# A minibinder on the strand edge and neighboring helix of an OmpA family protein

The binder covered the exposed edge of a β-strand and the helix beside it on an OmpA family protein from Aquisalimonas sp. 2447. Hydrophobic side chains lay between these elements, with charged ones around the rim. All structures and binding effects described here came from computation, not measurement.

Target sequence: MPPHEPLLGKLARALEAVEGRIVVAGHTDSQAIRTTRFPSNWHLSLERANSVARQLDERASLSGRLLPEGRGATEPVAGNDTAEGRARNRRVTIEIRTQ

Starting binder, 81 residues: MVEEMRKRVEELLEEIEEHGGEIDVEINPNGKEIIIPLPVDEENEEKDVIVRAESEEEHLTILIGFLEDYLKELIEEEAEQ

Backbone model:
């Protein structure tokens, strides 16, 4: 069994310990993406969010709390000038909102 | 208390390392983000999963639960050998 599946499962179960909505937000770097499957960075980011949300939902009792969102490249956390910074921007955030 | 929870996290990370675990968890300077690398090359390739909560207490609650589960697995795997 792949070992990386247990990490996301452990996270899903840990999320049961807090209340509120769970926004699953996908992000890309600033590199323009245009493929037949993903016409824009927004489309790619939404699919990343959906993929993570499905995996969380399969592994823990979080139904009704998960809200997938695509954020495209609009919220960088690092510079897009370097490969390292772009890799940091290609991420998924899980945002807990109690209100 | 939040200070006690931070110390618990530090203890868990030390124990995980002592049992050969390799997990990098980064806490944002404001204590509001947990960064969990997801070393996946099949479906979640090249992604960090970052957890943000509205309070440090919620953040640490999630992190402690995650780390305790991870440590438990490491100990169980060692006991099998």
């Amino acid at each position: 069994m792949p070992p990386h599946e247990p990490l996301l499962g452990k996270l899903a179960r840990a999320l049961e310990a807090v209340e509120g909505r769970i926004v699953v937000a996908g992000h890309t770097d600033s590199q323009a993406i245009r493929t037949t499957r993903f016409p824009s960075n927004w489309h790619l980011s939404l699919e990343r969010a959906n993929s993570v949300a499905r995996q969380l939902d399969e592994r823990a009792s979080l139904s009704g709390r998960l809200l997938p969102e695509g954020r495209g490249a609009t919220e960088p956390v690092a510079g897009n000038d370097t490969a390292e910074g772009r890799a940091r921007n290609r991420r998924v955030t899980i945002e807990i909102r109690t209100q | 208390m939040v200070e006690e929870m931070r110390k618990r996290v530090e203890e868990l990370l030390e124990e995980i390392e002592e049992h050969g675990g390799e997990i990098d968890v980064e806490i944002n300077p404001n204590g509001k983000e947990i960064i969990i690398p997801l070393p996946v090359d099949e479906e979640n390739e090249e992604k960090d999963v970052i957890v943000r909560a509205e309070s440090e207490e919620e953040h640490l609650t999630i992190l402690i639960g995650f780390l305790e589960d991870y440590l438990k697995e490491l100990i169980e795997e060692e006991a099998e050998q």

The binder's second strand paired with target V92, I94 and I96 through backbone hydrogen bonds, while its second helix lay across target L7, K10, L11, L15 and V18. In each round, a script made substitutions in the template, the best design up to that point.

## The strand edge and the helix face

Round 1 tried R52V/D69M. Binder R52 had formed a salt bridge with target E95, and binder D69 another with target R13. Our calculations indicated that the pair was about neutral toward complex formation, so the template stayed. V52 kept the strand pairing and leaned on target E95, while M69 lay against target K10, R13 and A14. Either the bridges were worth little or the new packing made up for them.

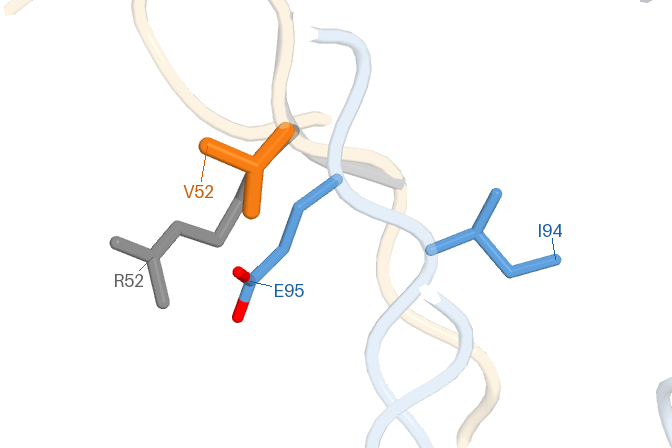
R52V beside target I94 and E95, with the old side chain gray, the new one orange and target residues blue. The close-ups each come from a single predicted structure, whose polar contacts are dashed; the text follows the consensus of the predictions, so the two can differ.

Round 2 paired that same bridging arginine with binder E54, which touched target R97 and hydrogen-bonded to T98. Introducing R52N/E54Y lowered the predicted affinity, and both were dropped. N52 preserved the backbone bonds, but Y54 only grazed the target. Since round 1 had tolerated losing the E95 bridge, the missing bonds at 54 were a plausible cause, though asparagine is also a poor strand former.

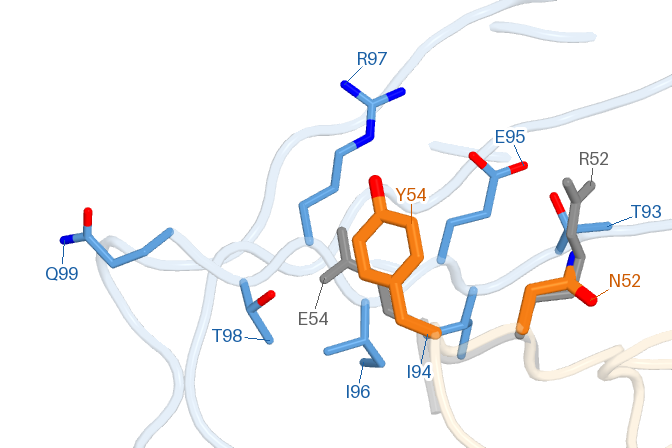
R52N/E54Y along target residues T93 to Q99.

Round 3 made T61V/Y70L in the binder's helix, where T61 rested on target V18 and Y70 on target L7 and K10. Put simply, the variant was expected to stick about as tightly as before, and the template stood. V61 still met V18, while L70 reached only K10. Neither the hydroxyl nor the ring seemed essential.

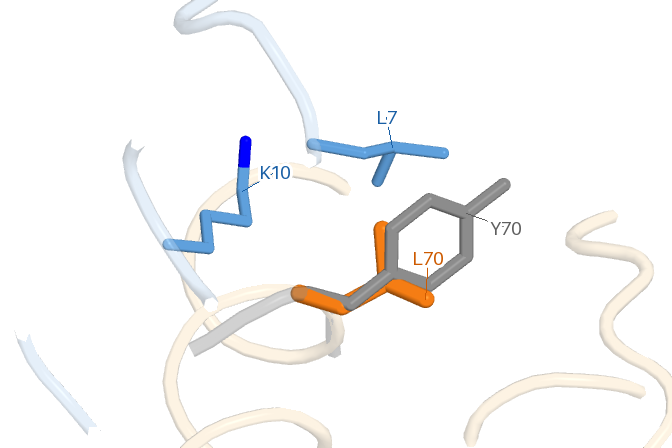
Y70L near target L7 and K10.

## Along the paired strand

Round 4 tested K47M/R52K. Binder K47 lay against target V92 and the like-charged R48, and binder R52 still bridged to target E95. In this variant, predicted recognition of the target improved, and it became the template. M47 nestled against target R48, R90 and R91, while K52 touched E95 without a salt bridge. Removing a positive charge from among arginines was the likeliest explanation, although the substitutions were not separated.

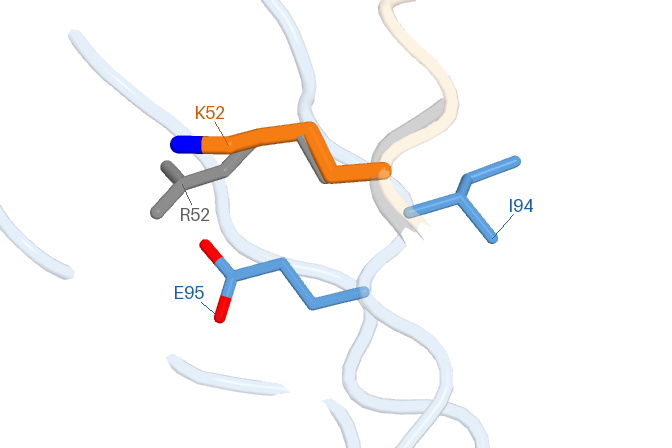
R52K next to target I94 and E95.

Round 5 examined D41E/I50V. Binder D41 had no lasting target contact, whereas I50 touched target R91 and T93. Modelled binding was essentially unaffected, and neither substitution was kept. E41 also stayed clear of the target, and V50 gave up R91 but held T93 and the backbone bonds. Valine, β-branched like isoleucine, probably served the strand about as well.

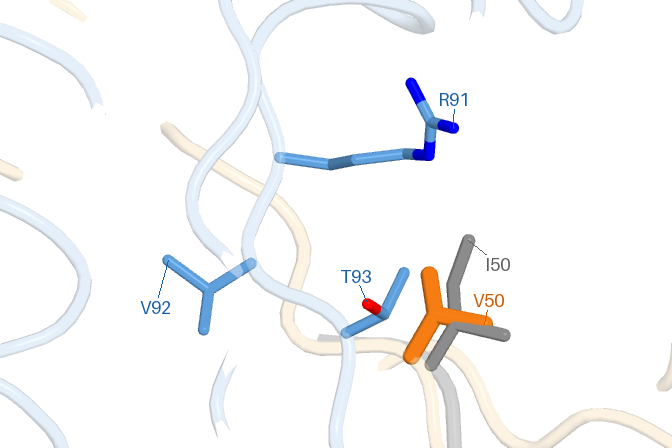
I50V opposite target R91, V92 and T93.

## The hydrophobic patch and its rim

Round 6 brought I62F/E77A. Binder I62 sat on target L15 and V18, and E77 merely brushed the target's N-terminus. In the model, the pair left the binder worse at binding, and it was discarded. A77 made no steady contact. F62 reached target L11, A14, L15 and I96, but binder residues 58, 61 and 62 all lost target V18. The ring may have pushed the helices out of their fit.

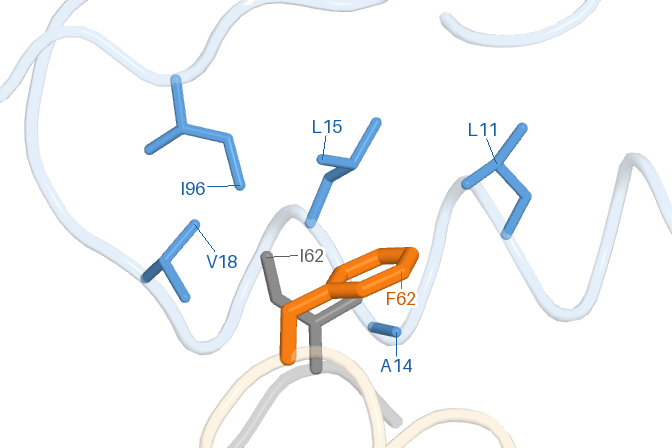
I62F among target L11, A14, L15, V18 and I96.

Round 7 combined I36F/E54Q. Binder I36, on the first strand, scarcely reached target L11, while E54 engaged target R97 and T98. The calculations indicated that this pair favored complex formation, and it entered the template. F36 settled against L11, and Q54 hydrogen-bonded to the backbone of target I96. Binder I23 also met target L7, and the backbone of binder V40 bonded to target Q55. A better-filled hydrophobic gap, the new polar bonds, or both could have been responsible.

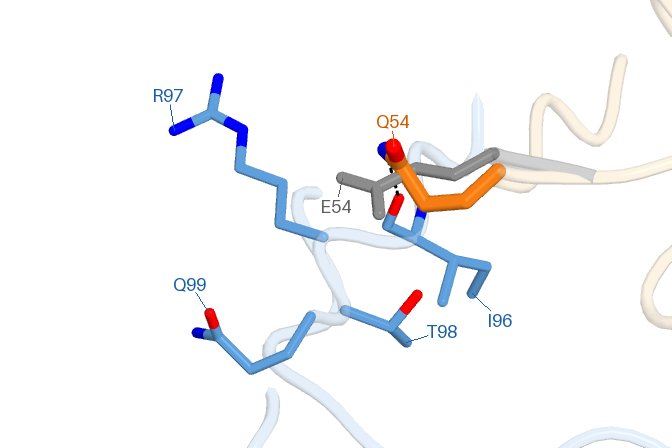
E54Q beside target I96, R97, T98 and Q99.

Round 8 tried D48M/E73N. Binder D48 paired through its backbone with target V92. Binder E73 touched target H4, bonded to the backbone of E5 and formed a salt bridge with K10. Introducing the pair reduced the computed affinity, so the template was retained. M48 kept the pairing, but N73 only rested against K10, and the bond to target Q55 disappeared. The shorter, uncharged amide probably could not replace the glutamate, though removing the acid at 48 may also have mattered.

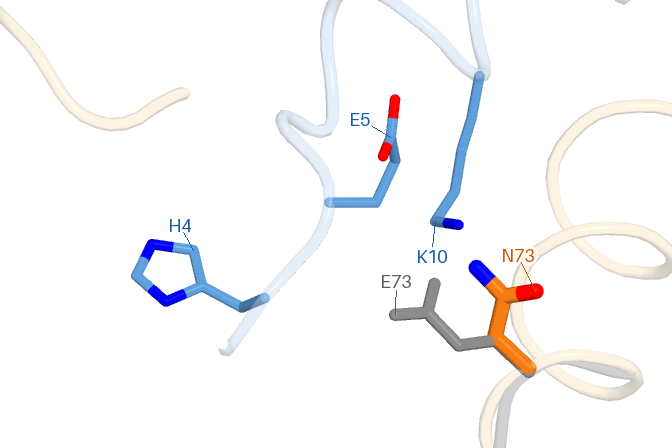
E73N near target H4, E5 and K10.

Round 9 made L38M/I50V. Binder L38 contacted target L7 and L8, and I50 again touched target R91 and T93. Put simply, this binder was predicted to stick more tightly, and both substitutions were carried forward. M38 met the same leucines, and V50 again let go of R91. The contacts did not explain the gain. Because I50V had been part of a neutral pair in round 5, a better fit by the flexible methionine was a reasonable guess.

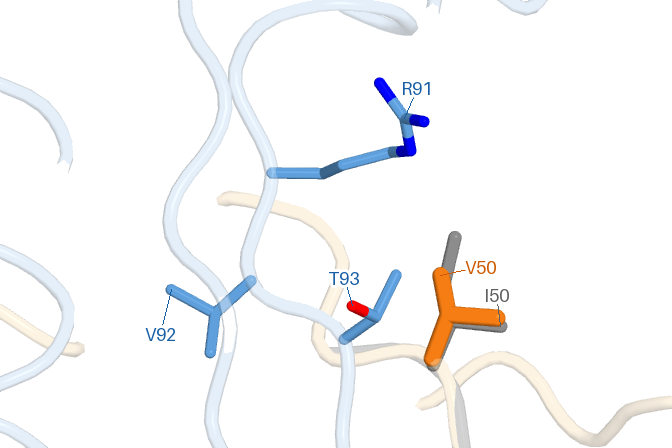
I50V across from target R91, V92 and T93.

Round 10 tested G65I/I75L. Binder G65 lay just within reach of target A14, and I75 had no regular target contact. Computed recognition in this variant roughly equaled that of the template, which stayed. I65 pressed against A14 and L75 remained out of contact, but binder I62 lost target L15. One contact may simply have been traded for another.

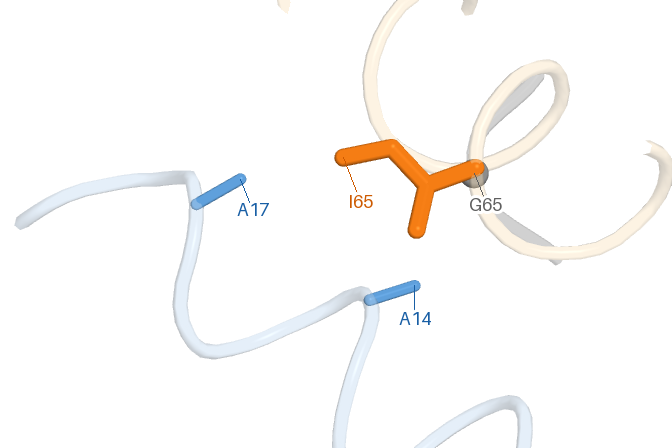
G65I facing target A14 and A17.

Round 11 examined M47W/I62W. Binder M47 lay along target R48 and R91, and I62 on target L15 and V18. Predicted binding was greatly diminished, and the variant was set aside. W47 shifted to target V52 and V92, while W62 spread over target L11, A14, V18 and I96 but left L15. The hydrogen bonds to target Q55 and from binder Q54 to target I96 vanished. Together with round 6, this suggested that aromatics crowded position 62, although W47 may have shared the cost.

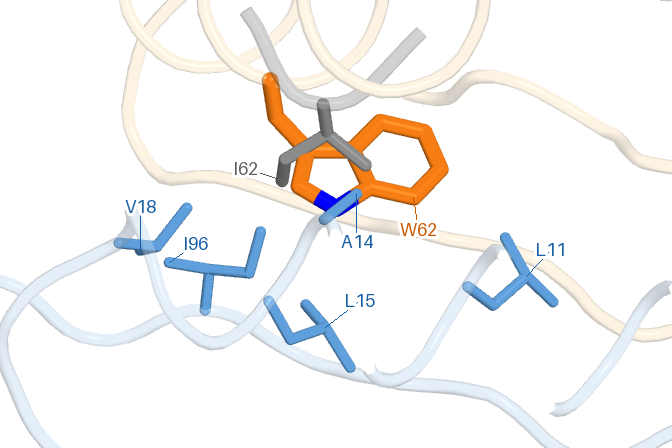
I62W amid target L11, A14, L15, V18 and I96.

## The connecting loop and the strand pairing

Round 12 made N44G/E46P where the binder's loop entered its second strand, and neither original residue steadily touched the target. In the model, the pair left the binder worse at binding, and it was not adopted. The new residues stayed out of contact too. Binder E42 gained a salt bridge to target R48, but V40 lost its bond to target Q55. Glycine and proline may have changed the loop's shape or mobility.

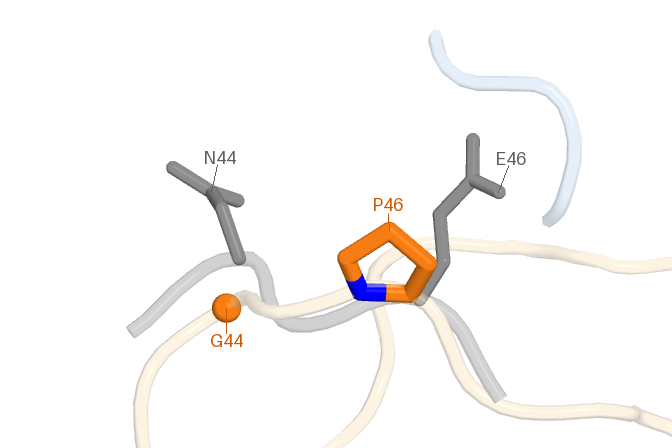
N44G/E46P, with no target residue close enough to be drawn.

Round 13 tried V50T/Q54Y. Binder V50 rested on target T93, and Q54 bonded to the backbone of target I96. Our calculations indicated that the pair disfavored complex formation, leaving the template in place. T50 hydrogen-bonded to T93, whereas Y54 lay on target T98 without the I96 bond. As in round 2, tyrosine seemed a poor stand-in for a flexible polar side chain, though threonine's share was unknown.

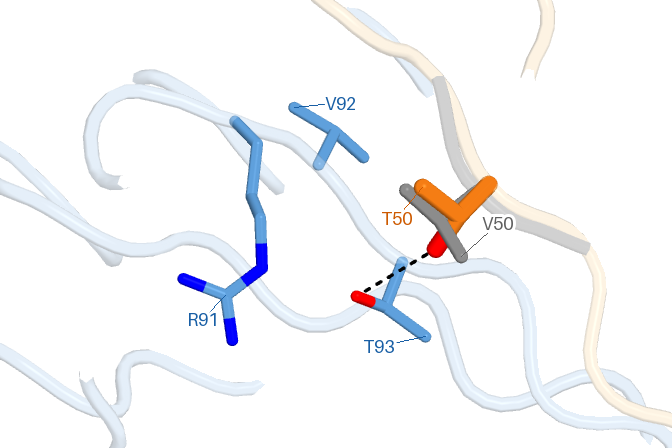
V50T beside target R91, V92 and T93.

Round 14 tested M38L/V50E, replacing the binder's methionine on target L7 and L8 and its valine on target T93. Introducing these sharply lowered the predicted affinity, and neither was kept. L38 touched the same leucines, and E50 gained a salt bridge to target R91, but the bonds to target Q55 and H4 were lost, as was binder A53's contact with target I96. Glutamate's weaker strand preference may have compounded the loss of methionine's fit.

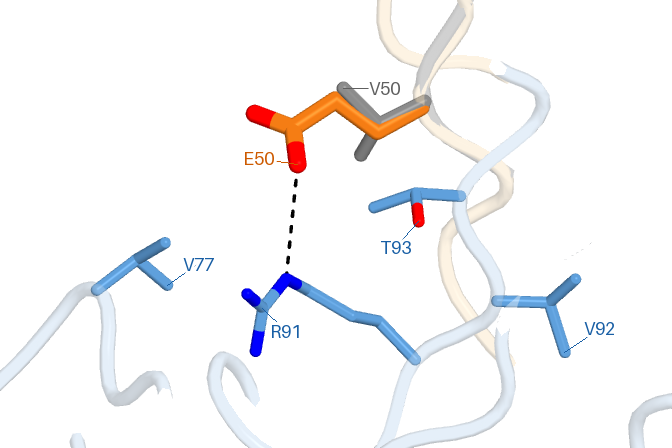
V50E with target V77, R91, V92 and T93.

Round 15 brought M38F/V49W. Binder M38 spanned target L7 and L8, and V49 sat against target I94. Put simply, the variant was expected to stick far less tightly, and the template remained. F38 kept only L7, while W49 reached target L8, V52, L56 and I94. Binder Q54 switched its hydrogen bond from target I96 to T98. The two rings probably overfilled the space beside the paired strands.

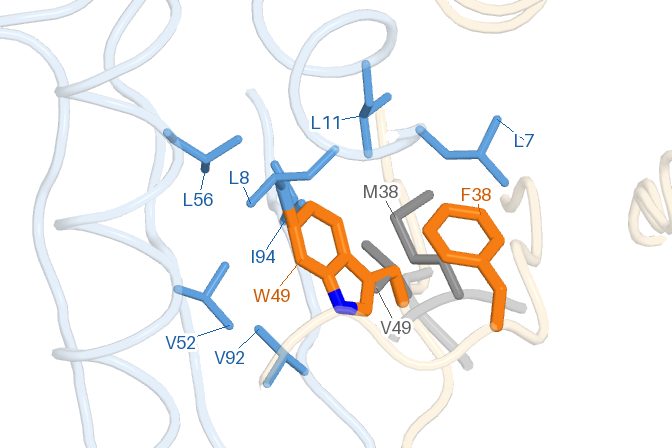
M38F/V49W among target L7, L8, L11, V52, L56, V92 and I94.

Round 16 made D48P/E58D. In this template, binder D48 bridged to target R88 as well as pairing with V92, and E58 touched target V18. Modelled recognition in the variant was poorer, so it was dropped. D58 still met V18. P48 touched target R91 and kept a backbone bond to V92, but the R88 bridge was gone and binder Q54 again moved to target T98. As in round 8, losing the acid at 48 may have contributed.

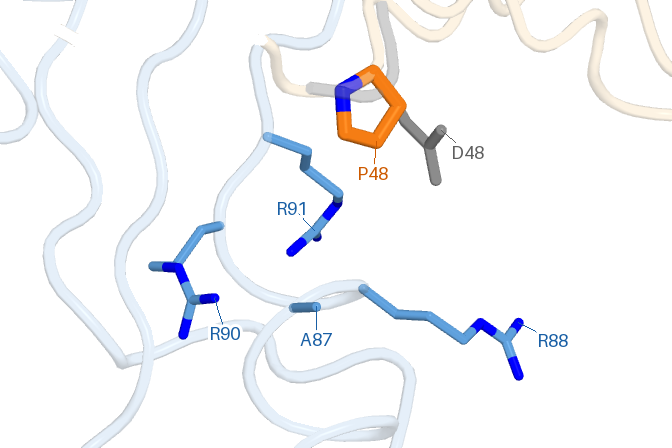
D48P near target A87, R88, R90 and R91.

## The assembled interface

The best design was the round 9 template, carrying I36F/L38M/K47M/I50V/R52K/E54Q. Its interface was modelled with confidence, and its predicted binding was far better than the starting binder's.

Final binder: MVEEMRKRVEELLEEIEEHGGEIDVEINPNGKEIIFPMPVDEENEEMDVVVKAQSEEEHLTILIGFLEDYLKELIEEEAEQ

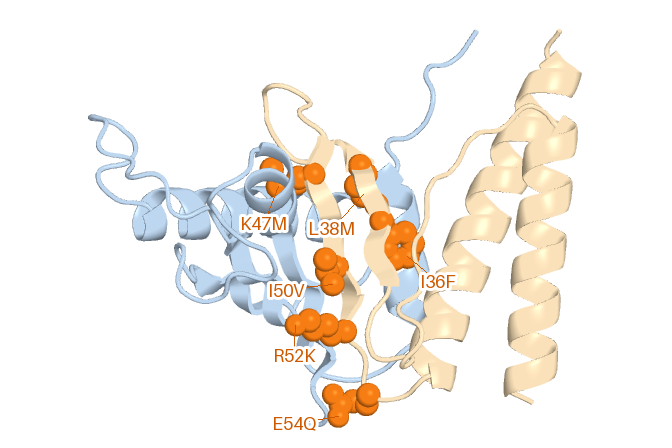
The final complex, with the target pale blue, the binder pale orange and side chains that differ from the start as orange spheres.

Substitutions always came in pairs, so single-position preferences remained inferences. The predictions favored a binder strand paired with target V92, I94 and I96, with compact, β-branched hydrophobic residues at 49 and 50. They favored F36 against target L11, M38 against L7 and L8, and an isoleucine-sized residue at 62 against L15 and V18. Binder F66 covered target L7, K10 and L11 but was never varied.

At the rim, the predictions favored uncharged M47 among the target's arginines, Q54 bonded to the target backbone, and acids at 48 and 73 facing target R88 and K10. Position 52 did not appear to need its salt bridge. They argued against aromatics at 38, 47, 49, 54 and 62, glutamate or threonine at 50, and glycine or proline at the entry to the paired strand, even where these made new contacts.